Reading a nanobody interface on ribosomal protein bL21c

The target is large ribosomal subunit protein bL21c from Pelagomonadales: MKYAVIEIGGKQLLVEEGKYYATNRLPHKAGSSLSLQRILLCNDKGRRLVGHPYIENLESVEIKATVLEHFKDSKITVFKMKPKKKTRWTKGHRQAQTRIMIDKIETKPN

The starting binder is a 113-residue nanobody: QVQLQESGGGLVQPGGSLRLSCAASGTISSKRSMGWYRQAPGKERELVASISSYGEILYAESVEGRFTISRDNVKNTLYLQMNSLKPEDTAMYYCRDFWYDSWGQGTQVTVSS

The two are predicted to dock like this:
């Protein structure tokens, strides 16, 4: 199996090739292709690369992702100094998020 | 590079059905993550549906329950079955290969009385 630990959108994610993930809103347009640079760990079928904290030799690893969509999700309840919620804003604070797909996790052997 | 060609678009009445196809040729990865996008006049291109290399499927909320994405890895063809079509579905539909970041030229879908 191929997997990696990456940092994107201010979160660390354990990702697998060909799967979808959500993170905090990214600045890229939906449809954008990204080459990830903040990689903490990559495992490619037992070949393991470990960063301190990030893998510095980015020629040895390629992780490509696609920004699929931007959306809002209600994952944070905002507690202002007022302890009560009004009925009219029961939707709460909706965290701006981005969904990505991990297209490719590859290591380059020497 | 992979080359993508869409087909199956056309004019259809509301409530009708169409099936789009996207034939892939050239350099083809065995790890095929692909998707369908659409662009209506004056709007941004938007994701309609995607299918990952592991077969995980994502639909836009506006089409969920009406559209079905599938692929045939033997024929290297991606499909979009579109049922219960609405005027709002009128757009140019594009096939995308995520591995190579490649797009087709598009096929027009028009839903009108």
């Amino acid at each position: 199996m191929k997997y990696a630990v990456i940092e994107i959108g201010g979160k660390q994610l354990l990702v697998e090739e060909g799967k979808y993930y959500a993170t905090n809103r990214l600045p890229h347009k939906a449809g954008s292709s990204l080459s990830l640079q903040r990689i903490l760990l990559c495992n490619d079928k037992g070949r393991r690369l470990v960063g301190h904290p990030y893998i510095e030799n980015l020629e040895s690893v390629e992780i490509k992702a696609t920004v699929l969509e931007h959306f809002k999700d209600s994952k944070i309840t905002v507690f202002k100094m007022k302890p009560k919620k009004k009925t009219r804003w029961t939707k709460g604070h909706r965290q701006a998020q981005t969904r990505i797909m991990i297209d490719k996790i590859e290591t380059k052997p020497n | 590079q992979v080359q993508l060609q869409e087909s199956g678009g056309g004019l259809v009445q509301p409530g009708g059905s169409l099936r789009l196809s996207c034939a892939a040729s050239g350099t083809i990865s065995s790890k095929r993550s692909m998707g369908w996008y659409r662009q209506a006049p004056g709007k941004e291109r938007e994701l309609v549906a995607s299918i990952s290399s592991y077969g995980e499927i994502l639909y836009a909320e506006s089409v969920e329950g009406r559209f079905t994405i599938s692929r045939d890895n033997v024929k290297n063809t991606l499909y979009l079955q579109m049922n219960s079509l609405k005027p709002e579905d009128t757009a140019m539909y594009y096939c995308r290969d995520f591995w190579y970041d490649s797009w087709g030229q598009g096929t027009q879908v028009t839903v009108s009385s």

The site lies mostly on target strands, where Y20, T66, L68 and M101 offer a largely nonpolar surface alongside charged residues such as E17, D103, K104 and E106. The nanobody's CDR2 covers the region around target Y20, CDR1 reaches target E17 and M101, and CDR3 extends from target G31 to E106. Numbering is sequential along each chain and follows no antibody scheme.

Nothing here is measured at the bench: structures and outcomes alike are computed predictions. Each round makes one or more swaps in the incumbent, the best design so far, and is judged against it.

1. Binder S50->F, in CDR2, underperforms in silico. The serine hydrogen-bonds to target Y20, while the variant has no reliable placement on the target. Phenylalanine lacks the hydroxyl and probably needs more room than this spot offers.

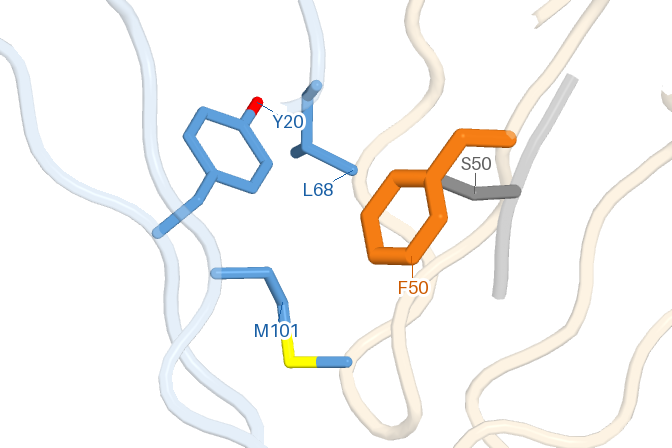
S50->F, with the old side chain in gray, the new one in orange, and target Y20, L68 and M101 in blue. These views use one predicted model apiece and draw its polar contacts as dashes; only those that persist from model to model count as bonds in the text.

2. K31->R in CDR1 comes with S50->R, and predicted binding is reduced. The incumbent uses these positions for a salt bridge to target E17 and the bond to target Y20; the variant's contacts are uncertain. Arginine keeps the charge at 31, so bulk at 50 is the likelier problem, though neither swap is isolated.

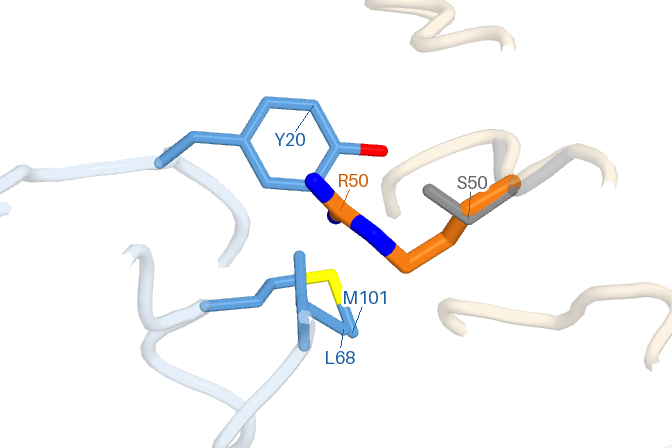
S50->R, overlaid on the earlier pose, near target Y20, L68 and M101.

3. Pairing S50->Q with S53->A lowers predicted binding. Binder S53 only grazes target E17 and G18, and the variant cannot be placed with confidence. Glutamine can still hydrogen-bond, which suggests that polarity alone is not enough at 50, although the alanine may contribute.

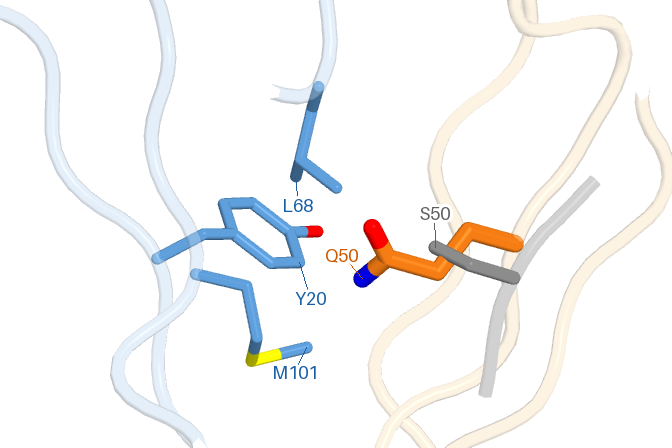
S50->Q beside target Y20, L68 and M101.

4. With S33->K in CDR1, the design underperforms in silico. The serine rests against target M101, and no dependable complex emerges with lysine. A long, charged side chain may be hard to accommodate against that methionine.

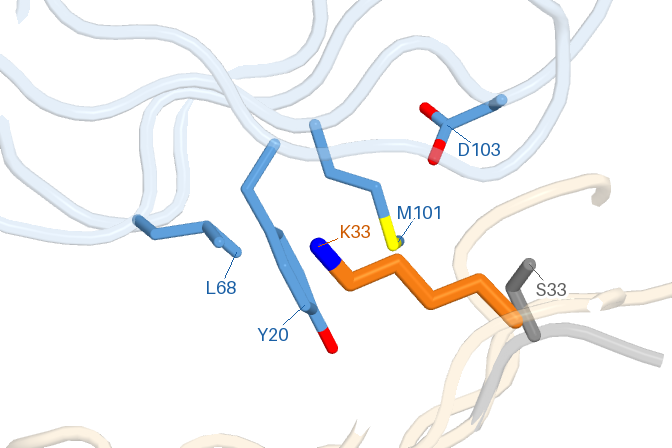
S33->K on the earlier pose, with target Y20, L68, M101 and D103.

5. S52->Y in CDR2 reduces predicted binding. The serine hydrogen-bonds to the backbone of target G18, whereas the variant's position is unresolved. Tyrosine carries its hydroxyl much farther out, presumably too far for such a close approach.

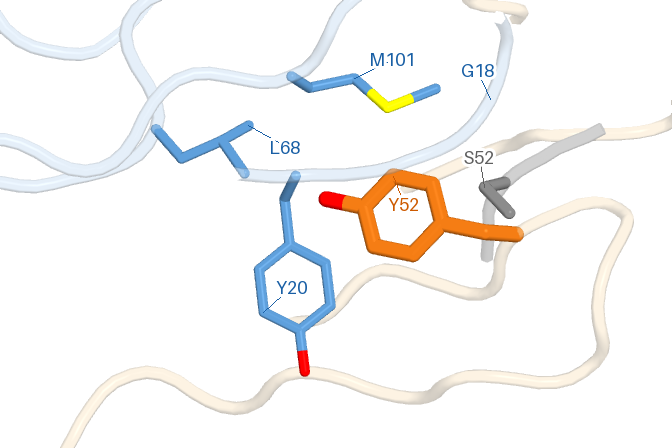
S52->Y among target G18, Y20, L68 and M101.

6. Together, S52->G and L58->D underperform in silico. They remove the hydroxyl that bonds to target G18 and the leucine lying against target Y20 and R99. Either loss could matter, and the modelled complex is too uncertain to say which.

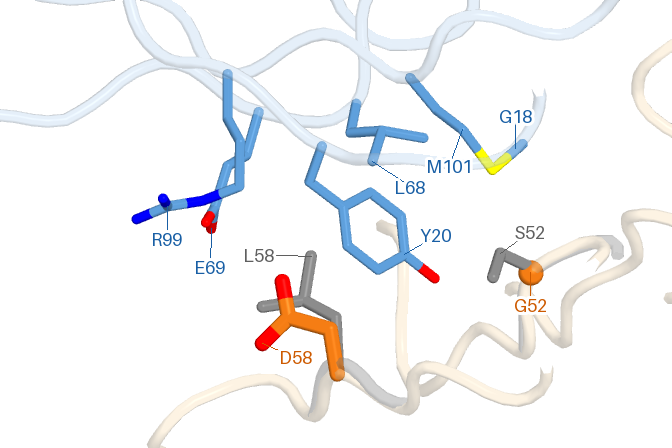
L58->D and S52->G on the earlier pose, with target G18, Y20, L68, E69, R99 and M101.

7. For F98->K in CDR3, predicted binding falls. The phenylalanine sits against target T66, L68 and M101 and makes a backbone hydrogen bond to target K64. The lysine variant finds no convincing fit, plausibly because it brings a charge to a patch suited to a nonpolar ring.

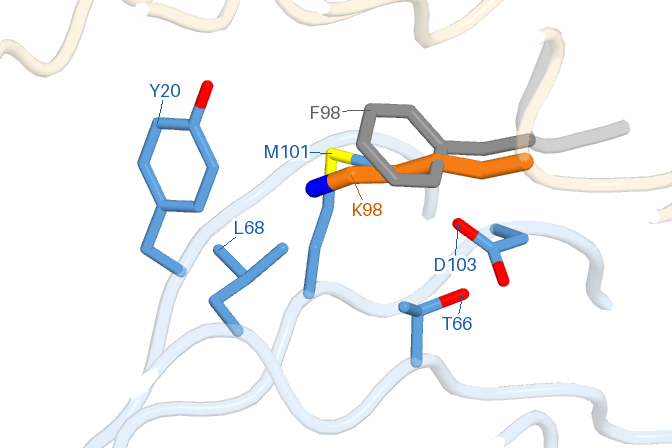
F98->K superposed on the earlier pose, with target Y20, T66, L68, M101 and D103.

8. Combining L58->Y with F98->K also underperforms in silico. The original side chains cover target Y20 and R99 and the patch around target L68; their replacements cannot be located reliably. Since F98->K is unfavorable alone, this says little about tyrosine at 58.

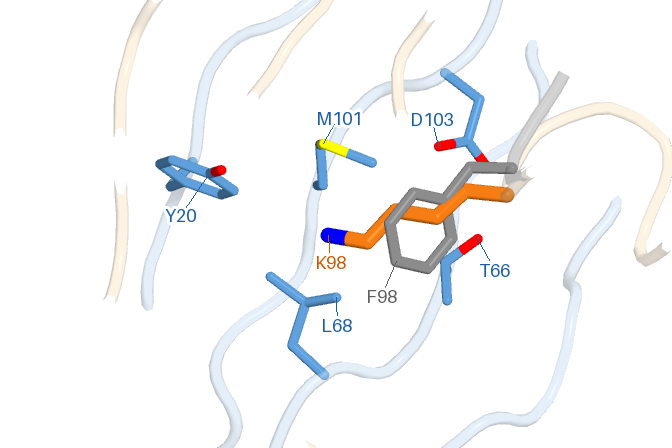
F98->K in the earlier pose, beside target Y20, T66, L68, M101 and D103.

9. S33->I and E56->I arrive together, and predicted binding is reduced. Binder S33 touches target M101, while binder E56 lies along target Y20 and bonds to it through the backbone. Branched isoleucine might crowd either spot, but there is no trustworthy structure to check.

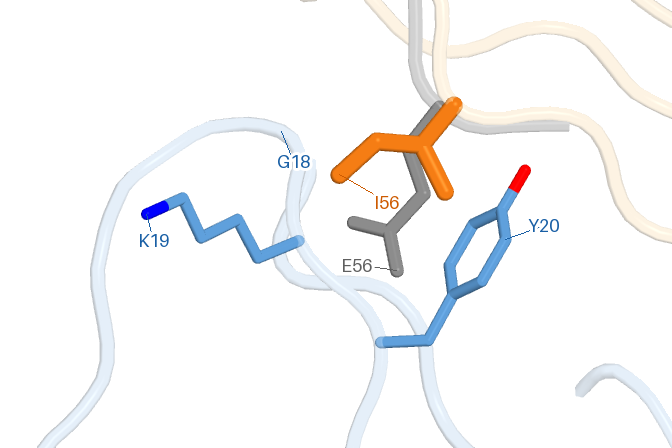
E56->I next to target G18, K19 and Y20.

10. Binder S33->E underperforms in silico. The serine's contact with target M101 gives way to an ill-defined complex. As lysine fares poorly too, a long charged group of either sign seems unwelcome, and nearby target D103 may also repel glutamate.

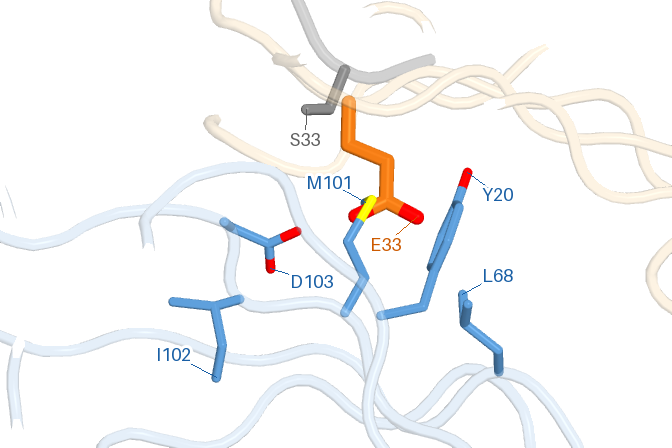
S33->E laid over the earlier pose, with target Y20, L68, M101, I102 and D103.

11. D101->N in CDR3 leaves predicted binding about unchanged. The aspartate skims target S33 and K64, and the asparagine skims target G31 and S33. This peripheral charge appears to matter little, and the swap is not kept.

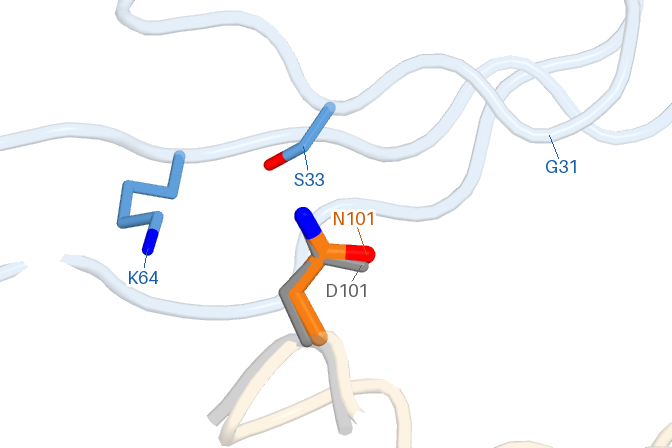
D101->N near target G31, S33 and K64.

12. After S50->E, predicted binding drops. The serine that bonds to target Y20 is gone, and no clear arrangement takes over. Aromatic, basic, neutral and acidic replacements have all appeared in poorer designs, pointing to size as the likely common problem.

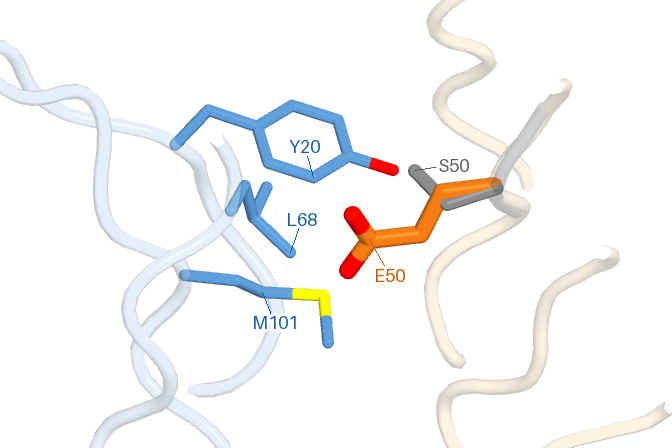
S50->E on the earlier pose, facing target Y20, L68 and M101.

13. The S52->E variant underperforms in silico. Its placement is doubtful, and a glutamate side chain cannot donate serine's hydrogen bond to the backbone of target G18. A small hydroxyl-bearing residue seems the best fit among those tried.

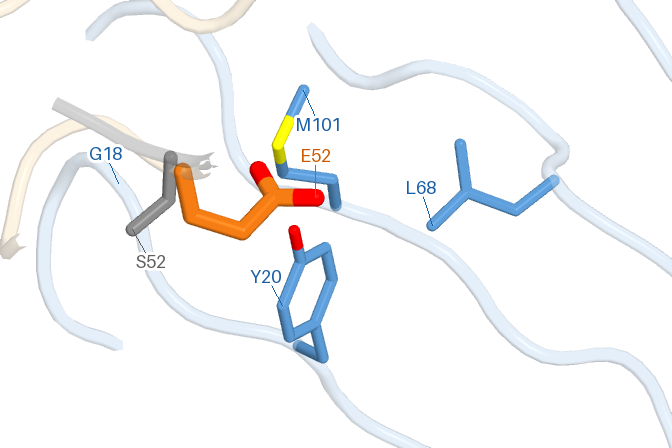
S52->E overlaid on the earlier pose, with target G18, Y20, L68 and M101.

14. I57->V in CDR2 makes no appreciable difference to predicted binding. Both side chains merely brush target Y20, so the missing methyl group probably does little there. The starting design remains the incumbent.

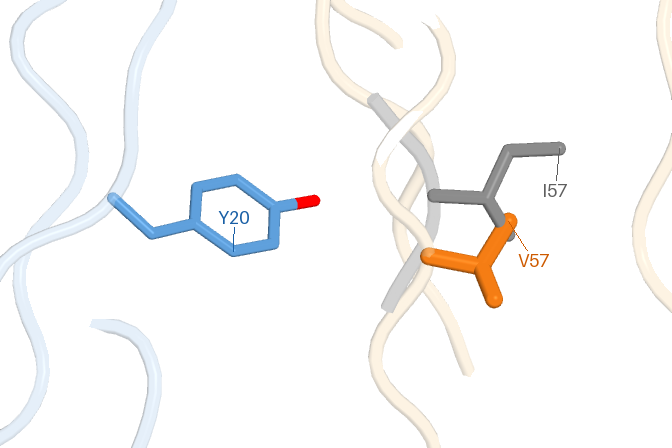
I57->V beside target Y20.

15. Swapping F98->R weakens predicted binding. The ring over target T66, L68 and M101 is lost, and the variant has no settled orientation. Arginine's flat end is charged and, like lysine, apparently a poor match for this surface.

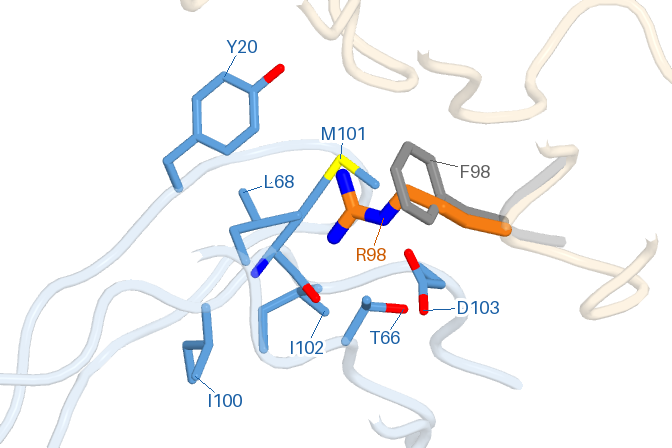
F98->R on the earlier pose, amid target Y20, T66, L68, I100, M101, I102 and D103.

16. S53->A plus F98->E underperforms in silico. The new contacts cannot be read, but binder S53 has only a glancing contact with target E17 and G18, whereas binder F98 covers the nonpolar patch. Charge at 98 is again the main suspect.

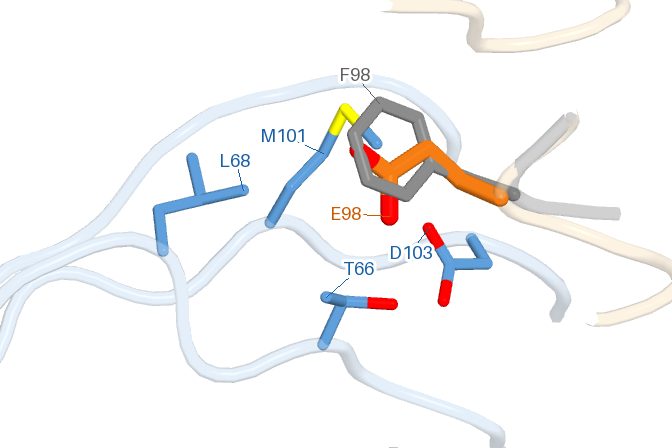
F98->E placed in the earlier pose, with target T66, L68, M101 and D103.

17. W99->Y in CDR3 outperforms the incumbent in silico and is carried forward. Tryptophan leans on target K104 and E106; tyrosine keeps the first contact, hydrogen-bonds to E106 and reaches target E17. A smaller ring with a hydroxyl plausibly suits this charged edge. Elsewhere, binder S50 and S53 gain backbone hydrogen bonds with target Y20 and G18 respectively, and binder F98 meets target D103. In exchange, binder K31 loses its salt bridge, S52 its bond to target G18, and L58 its contact with target R99.

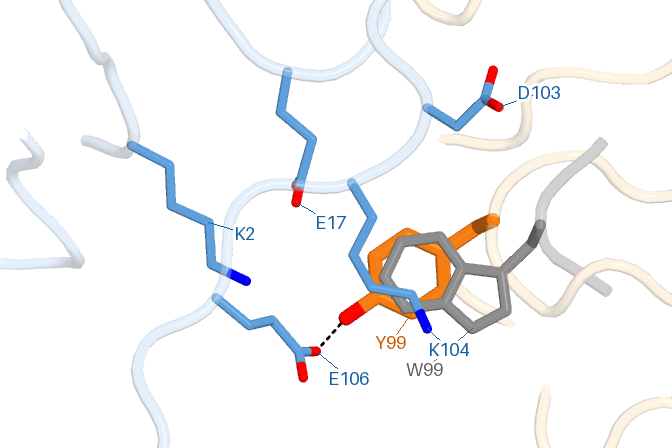
W99->Y with target K2, E17, D103, K104 and E106.

18. With I57->P, predicted binding is greatly improved, giving a new incumbent. Proline, like isoleucine, hardly reaches target Y20. Binder L58 regains target R99 and binder Y54 loses its packing against target G18, but these shifts do not explain so large a gain. Proline may restrain the CDR2 backbone in a useful shape, as valine would not.

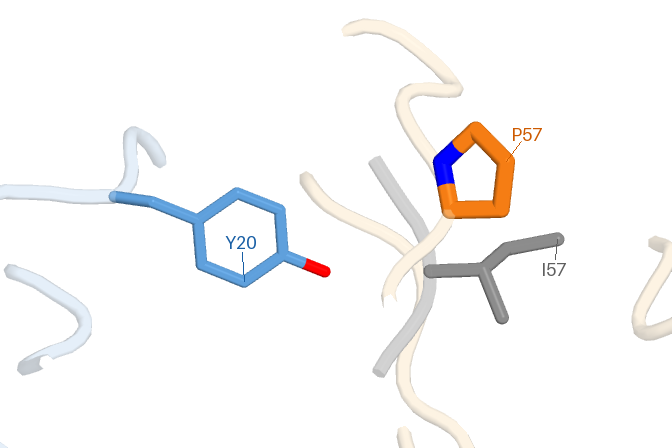
I57->P beside target Y20.

19. S33->N with L58->F improves predicted binding, and both are kept. Asparagine, compact and uncharged, stays against target M101 and adds hydrogen bonds to target D103 and the backbone of target I102. Leucine at 58 contacts target Y20, L68 and R99, whereas phenylalanine lies on target L68 and E69. Binder framework residues Y37 and L47 now meet target G31, with Y37 bonding to its backbone, while binder S50 and I51 lose their hydrogen bonds to target Y20. The binder seems to resettle, and neither swap can be credited alone.

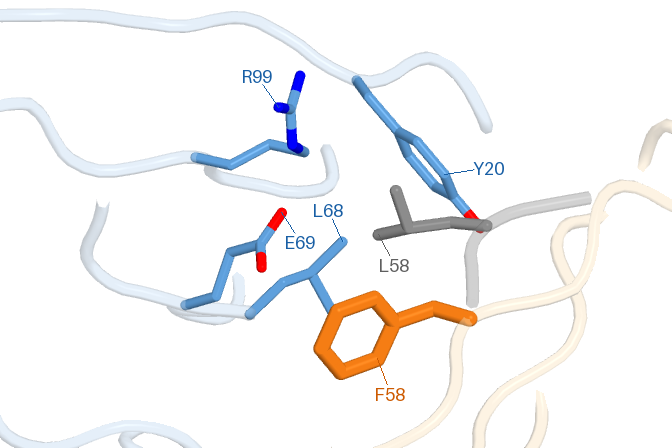
L58->F among target Y20, L68, E69 and R99.

The best design carries S33->N, I57->P, L58->F and W99->Y, and far outperforms the start in silico, with a confidently modelled interface: QVQLQESGGGLVQPGGSLRLSCAASGTISSKRNMGWYRQAPGKERELVASISSYGEPFYAESVEGRFTISRDNVKNTLYLQMNSLKPEDTAMYYCRDFYYDSWGQGTQVTVSS

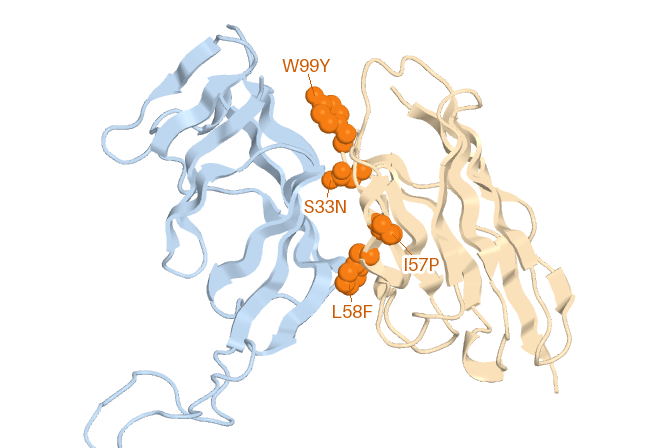
The whole final complex, with the target pale blue, the binder pale orange and the side chains that differ from the start as orange spheres.

For this target, the predictions favor nonpolar cover in the middle of the site and neutral hydrogen-bonding groups beside it. In the final model, binder F98 covers target T66, M101 and D103, and binder Y99 lies against target K104, its hydrogen bond now going to target K2. A short amide at binder 33, bonding to target I102 and D103, is favored jointly with an aromatic ring at 58, over target L68 and E69.

In CDR2, the predictions favor proline at 57, probably for its backbone shape, and small serines at 50 and 52, close against target M101, G18 and Y20. Binder Y54 and E56 line the target's G18 to Y20 stretch. The framework contributes too, through Y37 and L47 at target G31 and a salt bridge from E44 to target K29. On these predictions, the things to avoid are larger side chains at binder 50 or 52, long charged ones at 33, and a charge in place of the ring at 98.